Editing an antibody Fv against UPF0225 protein FHX52_1342

The starting design is an antibody Fv that sits across a loop and several strands of its target, UPF0225 protein FHX52_1342 from Actinomycetes. All structures and outcomes here are computed predictions, not laboratory measurements.

Target sequence: MTLGGGSRVVPEGELCPCDSTLPYAACCGPLVAGERLASTAEQLMRSRYTAYAVGEALHGWRTWHPATRPERVTPDPATTWTGLTVLRVEGGGEDDETGVVEFVARWREPSAGRGARTGELHEVSRFGRRAGRWLYVDGDVG

Starting design: VH: EVQLVESGGGLVQPGGSLRLSCAASGFTLSYQGMHWVRQAPGKGLEWVGLINPYAGASIYDPKFQDRATISADNSKNTAYLQMNSLRAEDTAVYYCARTAFRRLQYWGQGTLVTVSS VL: DIQMTQSPSSLSASVGDRVTITCRASRDLNYELNWYQQKPGKAPKVLIYYADELQEGVPSRFSGSGSGTDYTLTISSLQPEDFATYYCLQGILLPMTFGQGTKVEIK

Predicted structure:
């Protein structure tokens, strides 16, 4: 069984979609590929955003707390994520057990007519450790 | 509101050094990258480098790599650009700028550095 | 490094004219192209990001278009306050690189 969306190869040297201004390979890439675990809640949140931006549904599902996780994660292929801004981080450090990350993400998609429909996702996301791993729990969407 | 204020410009002799400051308010520097961009009189914009406090790394245009250092003091919400071995062509207005949504959205008003004997 | 070439380097136009400025990159930018306006003595300000997204607070007479290596900024009806220099910026790779600028003079 294939979990949603195919992976995309990000060309070498391209900046990470999460707007960290680091190359993808030095930022979210290793986390999305499953090669490294997030050290902080913010790092996890950024990697989850990036996974949705590049169509890697497995990373989204894999990093979701089992108690709150949907049966599958299916990124909408019509949606293009066009930027991320982190507003606030509370806890979620390397030695913490919980964390909160507040962010705004912008998106666009074709409309039924002409032109693009755009909008923002504003979320206060909650994270927790389970067996040493950071996981997304849930969030308040505004 | 987001504000960026550069300081530390002025007249410097060739071969000298300077340290520019970028004091940030209205956001927490440690969540966002801070860039330095300069503009020589009558010339275009030139990217110098950035610090990413999220990863603790600084990245430079290669032509500045040998003599520029970008750093941050998160307790003061302030970023810095140290330039050494200054030359006349380093005369410019130096801006700090912060990204939002994958563009340089917030800019300071700049600080003038003049390198002259 | 990505080479960014703007044209024209300068232009003169009358109030009400349609103005078009182009930016060509040495590689595909995948829409990661922004447009900035800079007035004399002021810091640059973003007009367009992600090739065609209008920054909040920017008048709708500004628009962006393009894909791949070729991008365009259009001012549909030039106003006196649009006297400025315009820059494209690629944000897909480091070092970030600006186009050399286009100076727009009224009249």
């Amino acid at each position: 069984m294939t979990l949603g969306g195919g992976s995309r190869v990000v060309p070498e040297g391209e900046l990470c979609p999460c707007d960290s201004t680091l190359p993808y390979a030095a930022c979210c890439g290793p986390l999305v590929a499953g090669e490294r675990l997030a050290s902080t809640a913010e790092q996890l949140m950024r990697s989850r955003y990036t996974a949705y931006a590049v169509g890697e549904a497995l990373h989204g599902w894999r990093t979701w707390h089992p108690a709150t996780r949907p049966e599958r994660v299916t990124p909408d292929p019509a949606t293009t994520w066009t930027g991320l801004t982190v507003l606030r981080v509370e806890g979620g450090g390397e030695d913490d057990e919980t964390g909160v990350v507040e962010f705004v993400a912008r998106w666009r998609e074709p409309s039924a007519g002409r032109g693009a429909r755009t909008g923002e996702l504003h979320e206060v996301s909650r994270f927790g450790r389970r067996a040493g791993r950071w996981l997304y729990v849930d969030g308040d969407v505004g | 509101e987001v504000q960026l204020v550069e300081s530390g410009g002025g007249l410097v002799q060739p071969g000298g050094s300077l340290r520019l400051s970028c004091a940030a308010s209205g956001f927490t520097l440690s969540y966002q990258g801070m860039h330095w961009v300069r503009q020589a009189p009558g010339k275009g914009l030139e990217w110098v480098g950035l610090i990413n406090p999220y990863a603790g790394a600084s990245i430079y245009d290669p032509k500045f790599q040998d003599r520029a250092t970008i750093s941050a003091d998160n307790s003061k919400n302030t970023a810095y650009l140290q330039m050494n071995s200054l030359r006349a062509e380093d005369t410019a207005v130096y801006y700090c700028a912060r990204t939002a949504f994958r563009r340089l959205q917030y800019w300071g008003q700049g600080t003038l550095v003049t390198v002259s004997s | 490094d990505i080479q960014m070439t703007q044209s024209p380097s300068s232009l003169s136009a009358s109030v009400g004219d349609r103005v078009t400025i182009t930016c060509r990159a040495s590689r595909d930018l995948n829409y990661e192209l922004n447009w900035y306006q800079q007035k004399p003595g002021k810091a640059p300000k973003v007009l367009i990001y992600y090739a065609d997204e209008l920054q909040e607070g920017v008048p709708s007479r500004f628009s962006g278009s393009g894909s791949g290596t070729d991008y365009t900024l259009t001012i549909s009806s030039l106003q006196p306050e649009d006297f400025a220099t315009y820059y494209c910026l690629q944000g897909i790779l480091l070092p970030m690189t600006f186009g050399q600028g286009t100076k727009v003079e009224i009249k």

Numbering is sequential along each chain. Binder residues are marked heavy or light, and all others belong to the target. Heavy Tyr31 and heavy Phe101 lie against the strands, light CDR3 meets the loop from Gly13 to Leu15, and light Asp52 and light Glu53 pair with Arg108.

1. Light Ile92 touches Glu14 and shares a backbone hydrogen bond with Leu15, while light Leu93 rests on Gly13 and Glu14. What do light I92L and L93K do together? Predicted affinity is about the same, and neither is kept. The lysine bonds to the Glu12 backbone, but packing lost at Leu22, Thr80 and Thr82 may offset this.

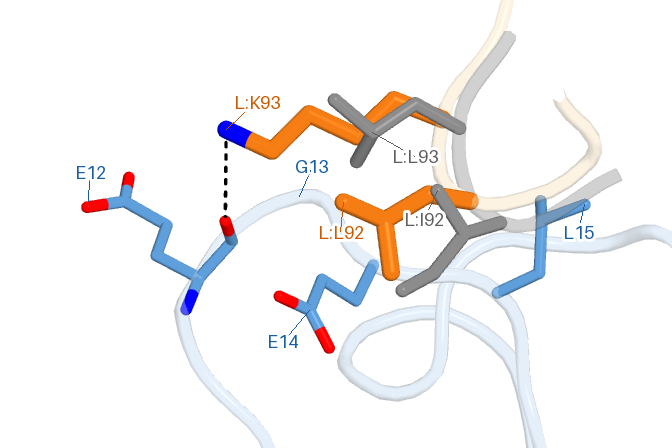
Light I92L and L93K near Glu12 to Leu15, with old side chains gray, new ones orange and target residues blue. Each close-up shows one of several predicted models, with close polar atoms joined by dashes; the discussion ignores those that don't recur across predictions.

2. Heavy Ala55 rests against Leu22. How does heavy A55M fare? It is level by the score and is set aside. Methionine still packs only against Leu22, so its length seems to add little.

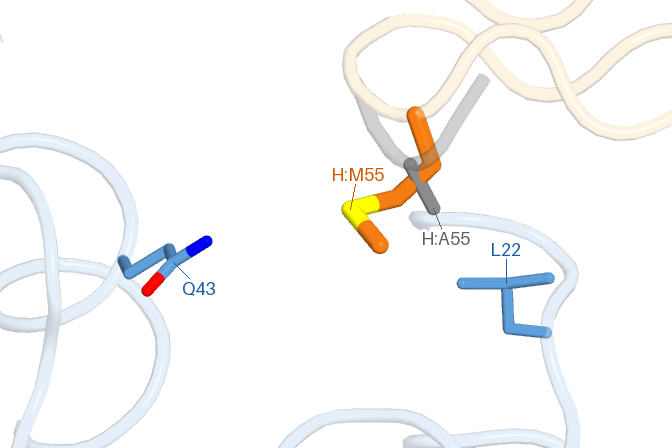
Heavy A55M with target Leu22 and Gln43.

3. What if heavy A55F replaces that alanine while light E53N replaces a salt-bridge partner of Arg108? Predicted affinity is lower, so both are dropped. Phenylalanine reaches Leu22 and Cys27, asparagine only grazes Thr82 and Arg108, and heavy Arg102 stops packing against Asp19. The lost charge pair is a plausible cause, though the bulky ring may contribute.

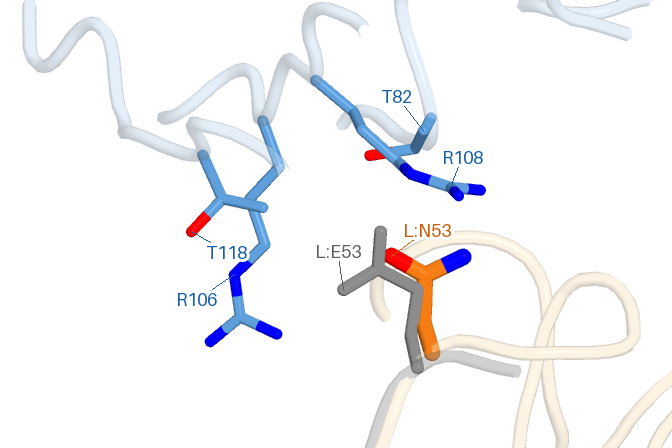
Light E53N with target Thr82, Arg106 and Arg108.

4. Heavy Gln32 hydrogen-bonds to the Val86 backbone. Does heavy Q32V matter? Predicted affinity is essentially unchanged, and glutamine stays. Valine makes no lasting contact, suggesting that this bond contributes little.

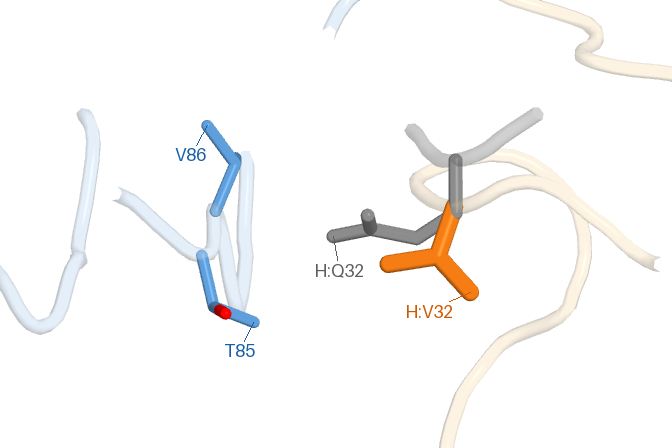
Heavy Q32V with target Thr85 and Val86.

5. Heavy Tyr54, in CDR2, lies against Glu42, Gln43 and Arg46. What follows from heavy Y54S? The variant is superior by the score and becomes the best design so far. Serine merely brushes Glu42, and some packing at Leu22 and Thr80 goes, but Thr21 gains a hydrogen bond from heavy His35 and contact with heavy Thr99. Removing the ring may let the heavy chain settle against the target loop.

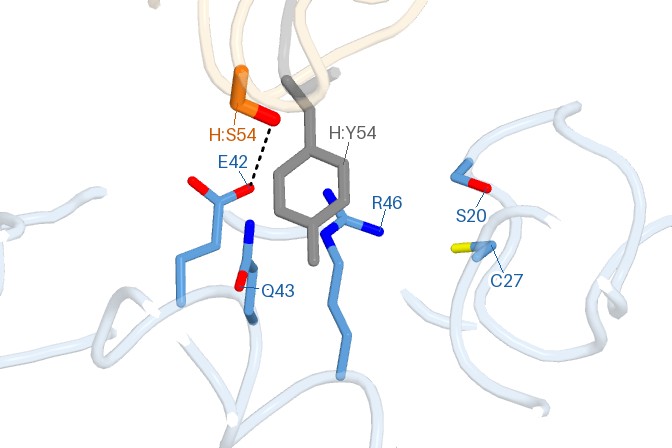
Heavy Y54S with target Glu42, Gln43 and Arg46.

6. Heavy Thr99, in CDR3, touches Thr21, and light Leu93 touches Gly13 and Glu14. How do heavy T99N and light L93K fare? Predicted affinity is higher, and both join the best design so far. Asparagine adds hydrogen bonds to the side chain and backbone of Asp19, lysine bonds to the Glu12 backbone, and light Met96 meets Thr21. Round 1 hints that the asparagine matters more, but neither edit is tested alone.

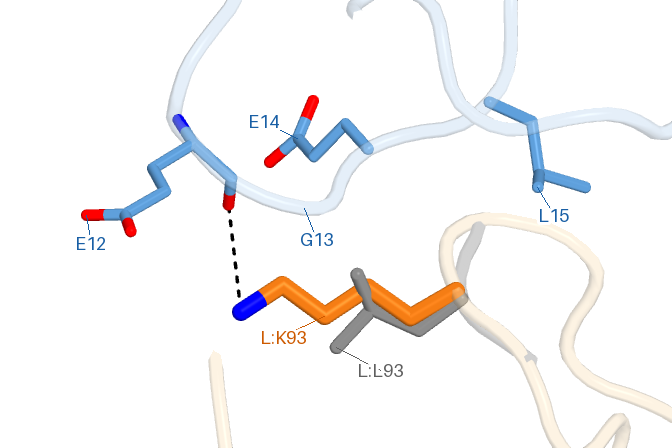
Light L93K with target Glu12, Gly13 and Glu14.

7. Light Tyr49, in the framework, now grazes Arg106, and light Tyr50 grazes Leu3 and Arg108. What comes of light Y49W and Y50L? The pair roughly ties with the best design so far and is not kept. Both new residues meet Thr82, while light Met96 leaves Thr21, perhaps an even trade.

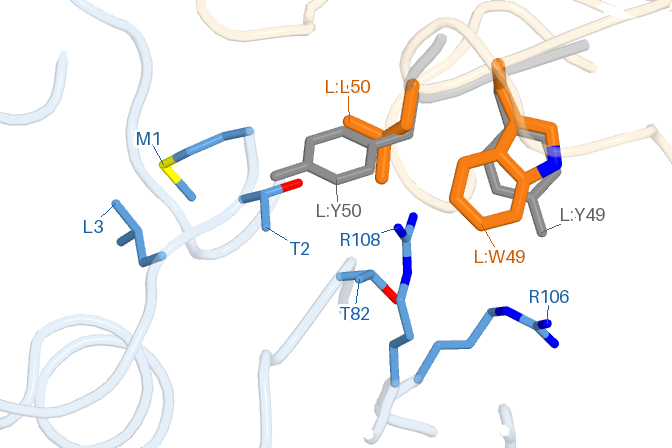
Light Y49W and Y50L with target Leu3, Thr82, Arg106 and Arg108.

8. Light Leu94, in CDR3, sits against Leu15. What does light L94M do? Predicted affinity is far lower, so leucine stays. Methionine touches Leu15 and Thr21, while Thr21 loses its bond to heavy His35 and its contact with light Met96. The longer side chain probably intrudes on an already filled site.

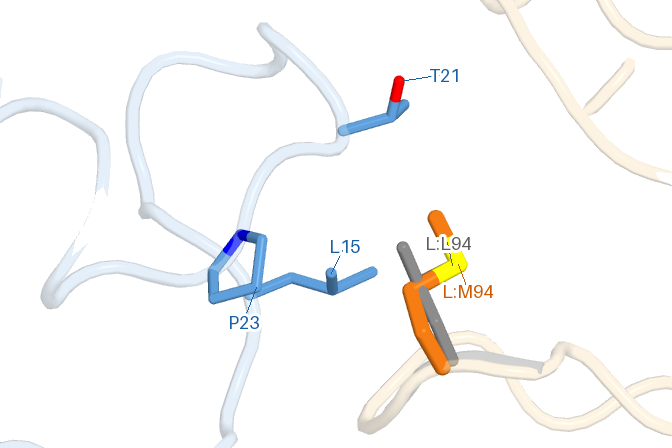
Light L94M with target Leu15, Thr21 and Pro23.

9. Light Gly91 scarcely reaches Leu15. Does light G91M change things? It is comparable by the score and is not adopted. Methionine only skims Leu15 and Thr21, apparently adding no useful packing, and heavy Gln32 switches its hydrogen bond from Val86 to Arg46.

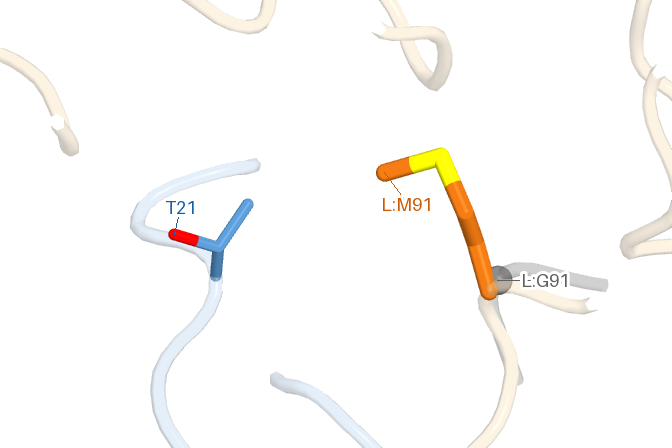
Light G91M with target Thr21.

10. Heavy Leu50, in CDR2, rests on Thr21. How does heavy L50W compare? It is far inferior by the score and is discarded. Tryptophan covers Ser20 to Leu22 and bonds to the Thr21 backbone, but heavy His35 loses its bond, and heavy Asn52 and heavy Ala57 leave Leu22. The large ring seems to displace its neighbours' contacts.

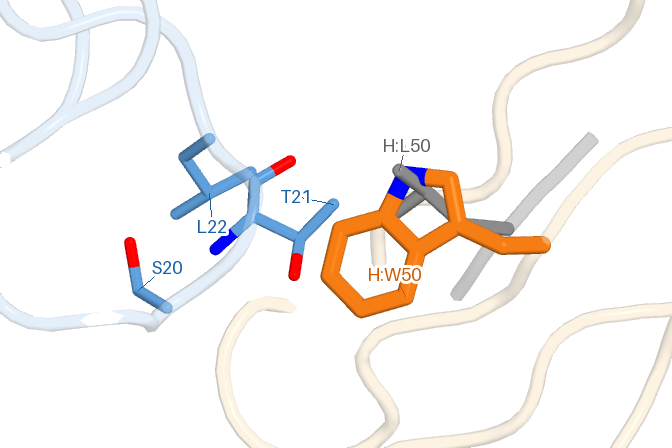
Heavy L50W with target Ser20, Thr21 and Leu22.

11. Heavy Tyr31 lies along Val86 to Val89, bonding to Arg46 and the Val89 backbone, while heavy Asn52 bonds to the Ser20 backbone and touches Leu22. What about heavy Y31H with N52D? Predicted affinity is lower, and neither is kept. Histidine gains a bond to Glu42 but loses the Val89 bond and most strand packing. Aspartate, a poor hydrogen-bond donor, loses Ser20. Either loss could be responsible.

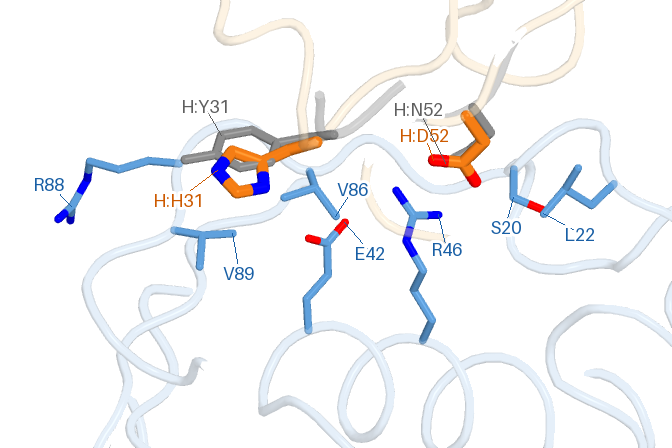
Heavy Y31H and N52D with target Ser20, Leu22, Glu42 and Val89.

12. Heavy Leu50 touches Thr21, while heavy Phe101 covers Gly83 to Thr85, Val104 and Arg106 and bonds through its backbone to Asp19. What do heavy L50F and F101I bring? Predicted affinity holds about steady, and both are set aside. Phenylalanine keeps the Thr21 contact and, unlike tryptophan, spares the heavy His35 bond. Isoleucine gives up Val104 and Asp19, possibly offset by new light-chain contacts with Arg106 and Thr82.

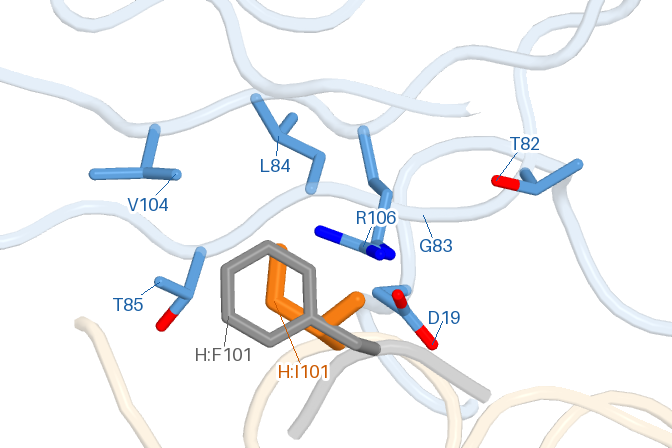
Heavy F101I with target Gly83 to Thr85, Val104 and Arg106.

13. Heavy His35, in CDR1, touches and hydrogen-bonds to Thr21. What is the effect of heavy H35W? The variant is inferior by the score, so histidine stays. Tryptophan hardly meets Thr21, and light Met96 loses it too. New light-chain packing at Leu15 and Pro23 apparently cannot replace that polar fit.

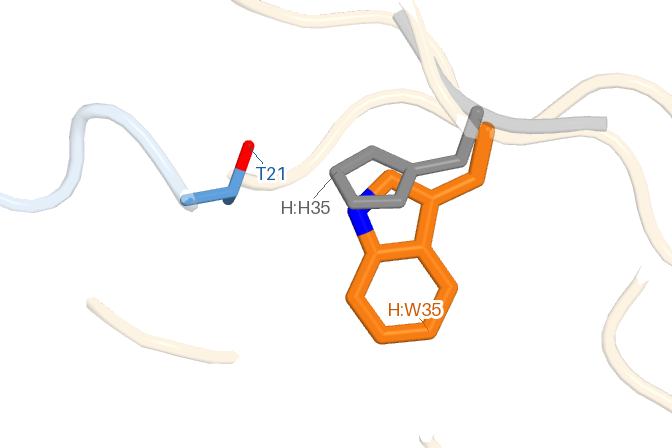
Heavy H35W with target Thr21.

14. Heavy Asn99 bonds to Asp19 and touches Thr21, and heavy Phe101 covers the strands around Leu84. How do heavy N99T and F101H fare? Predicted affinity is much lower, and both are dropped. Threonine keeps only Thr21, while the new histidine bonds to Thr85 but loses Val104 and Asp19. The heavy His35 bond also goes. A looser hold on the loop and a more polar ring on the strands may both contribute.

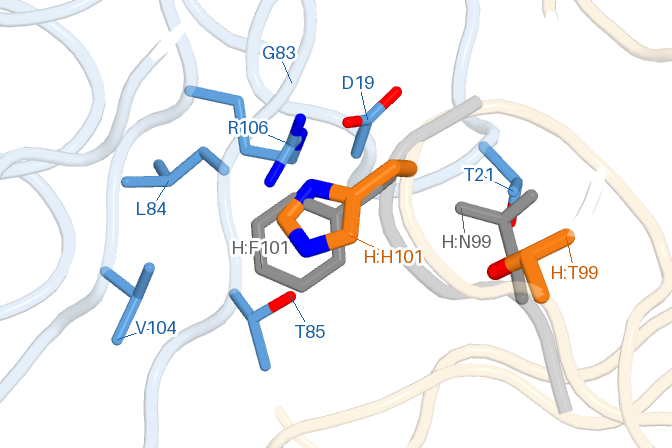
Heavy N99T and F101H with target Asp19, Thr21, Thr85 and Val104.

15. Heavy Arg102 lies on Thr82 and Gly83, bonds to the Trp81 backbone, and uses its own backbone to bond to Asp19. What does heavy R102K do? It is about equal by the score, and arginine stays. Lysine keeps everything except the Trp81 bond, which therefore seems dispensable.

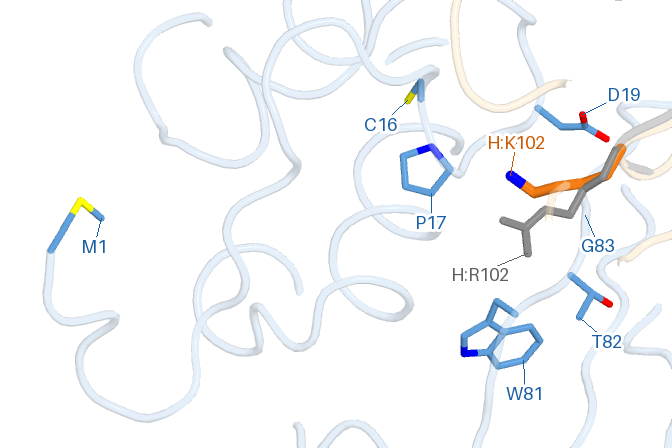
Heavy R102K with target Asp19, Trp81, Thr82 and Gly83.

16. Heavy Ser54 brushes Glu42, and heavy Arg102 spans Asp19 and Trp81 to Gly83. What follows from heavy S54N with R102E? The pair is far inferior by the score and is rejected. No reliable placement of the binder emerges, so contacts cannot explain the result. Repulsion between glutamate and Asp19 is plausible, but neither edit is isolated.

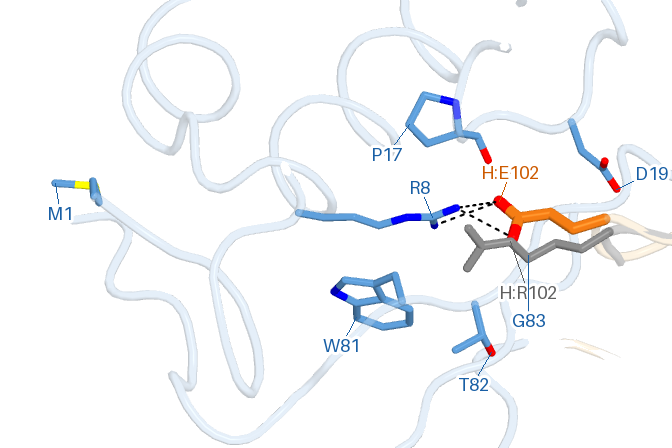
Heavy R102E with target Asp19, Trp81, Thr82 and Gly83.

The overall best design comes from round 6 and carries heavy Y54S, heavy T99N and light L93K. Its predicted affinity is far higher than the starting design's, and its interface is modelled with confidence.

Final design: VH: EVQLVESGGGLVQPGGSLRLSCAASGFTLSYQGMHWVRQAPGKGLEWVGLINPSAGASIYDPKFQDRATISADNSKNTAYLQMNSLRAEDTAVYYCARNAFRRLQYWGQGTLVTVSS VL: DIQMTQSPSSLSASVGDRVTITCRASRDLNYELNWYQQKPGKAPKVLIYYADELQEGVPSRFSGSGSGTDYTLTISSLQPEDFATYYCLQGIKLPMTFGQGTKVEIK

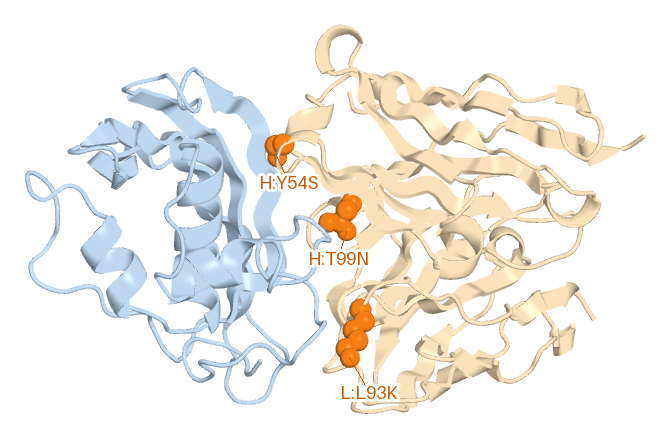
The final complex, with the target pale blue, the binder pale orange and side chains that differ from the start as orange spheres.

The predictions favor a close, uncrowded fit around the target loop from Asp19 to Leu22. That means hydrogen-bonding side chains at heavy Asn99 and heavy His35, moderately sized hydrophobic ones at heavy Leu50 and light Leu94, and a small residue at heavy position 54. On the strands, they favor tyrosine at heavy 31, a hydrophobic residue at heavy 101, a long positive one at heavy 102, and acidic light-chain partners for Arg108. These strand preferences, like the lysine at light 93, rest largely on paired edits.

The predictions disfavor tryptophan at heavy 35 or 50, methionine at light 94, and possibly negative charge at heavy 102. Above all, they argue against gaining contacts at the expense of those already surrounding Thr21.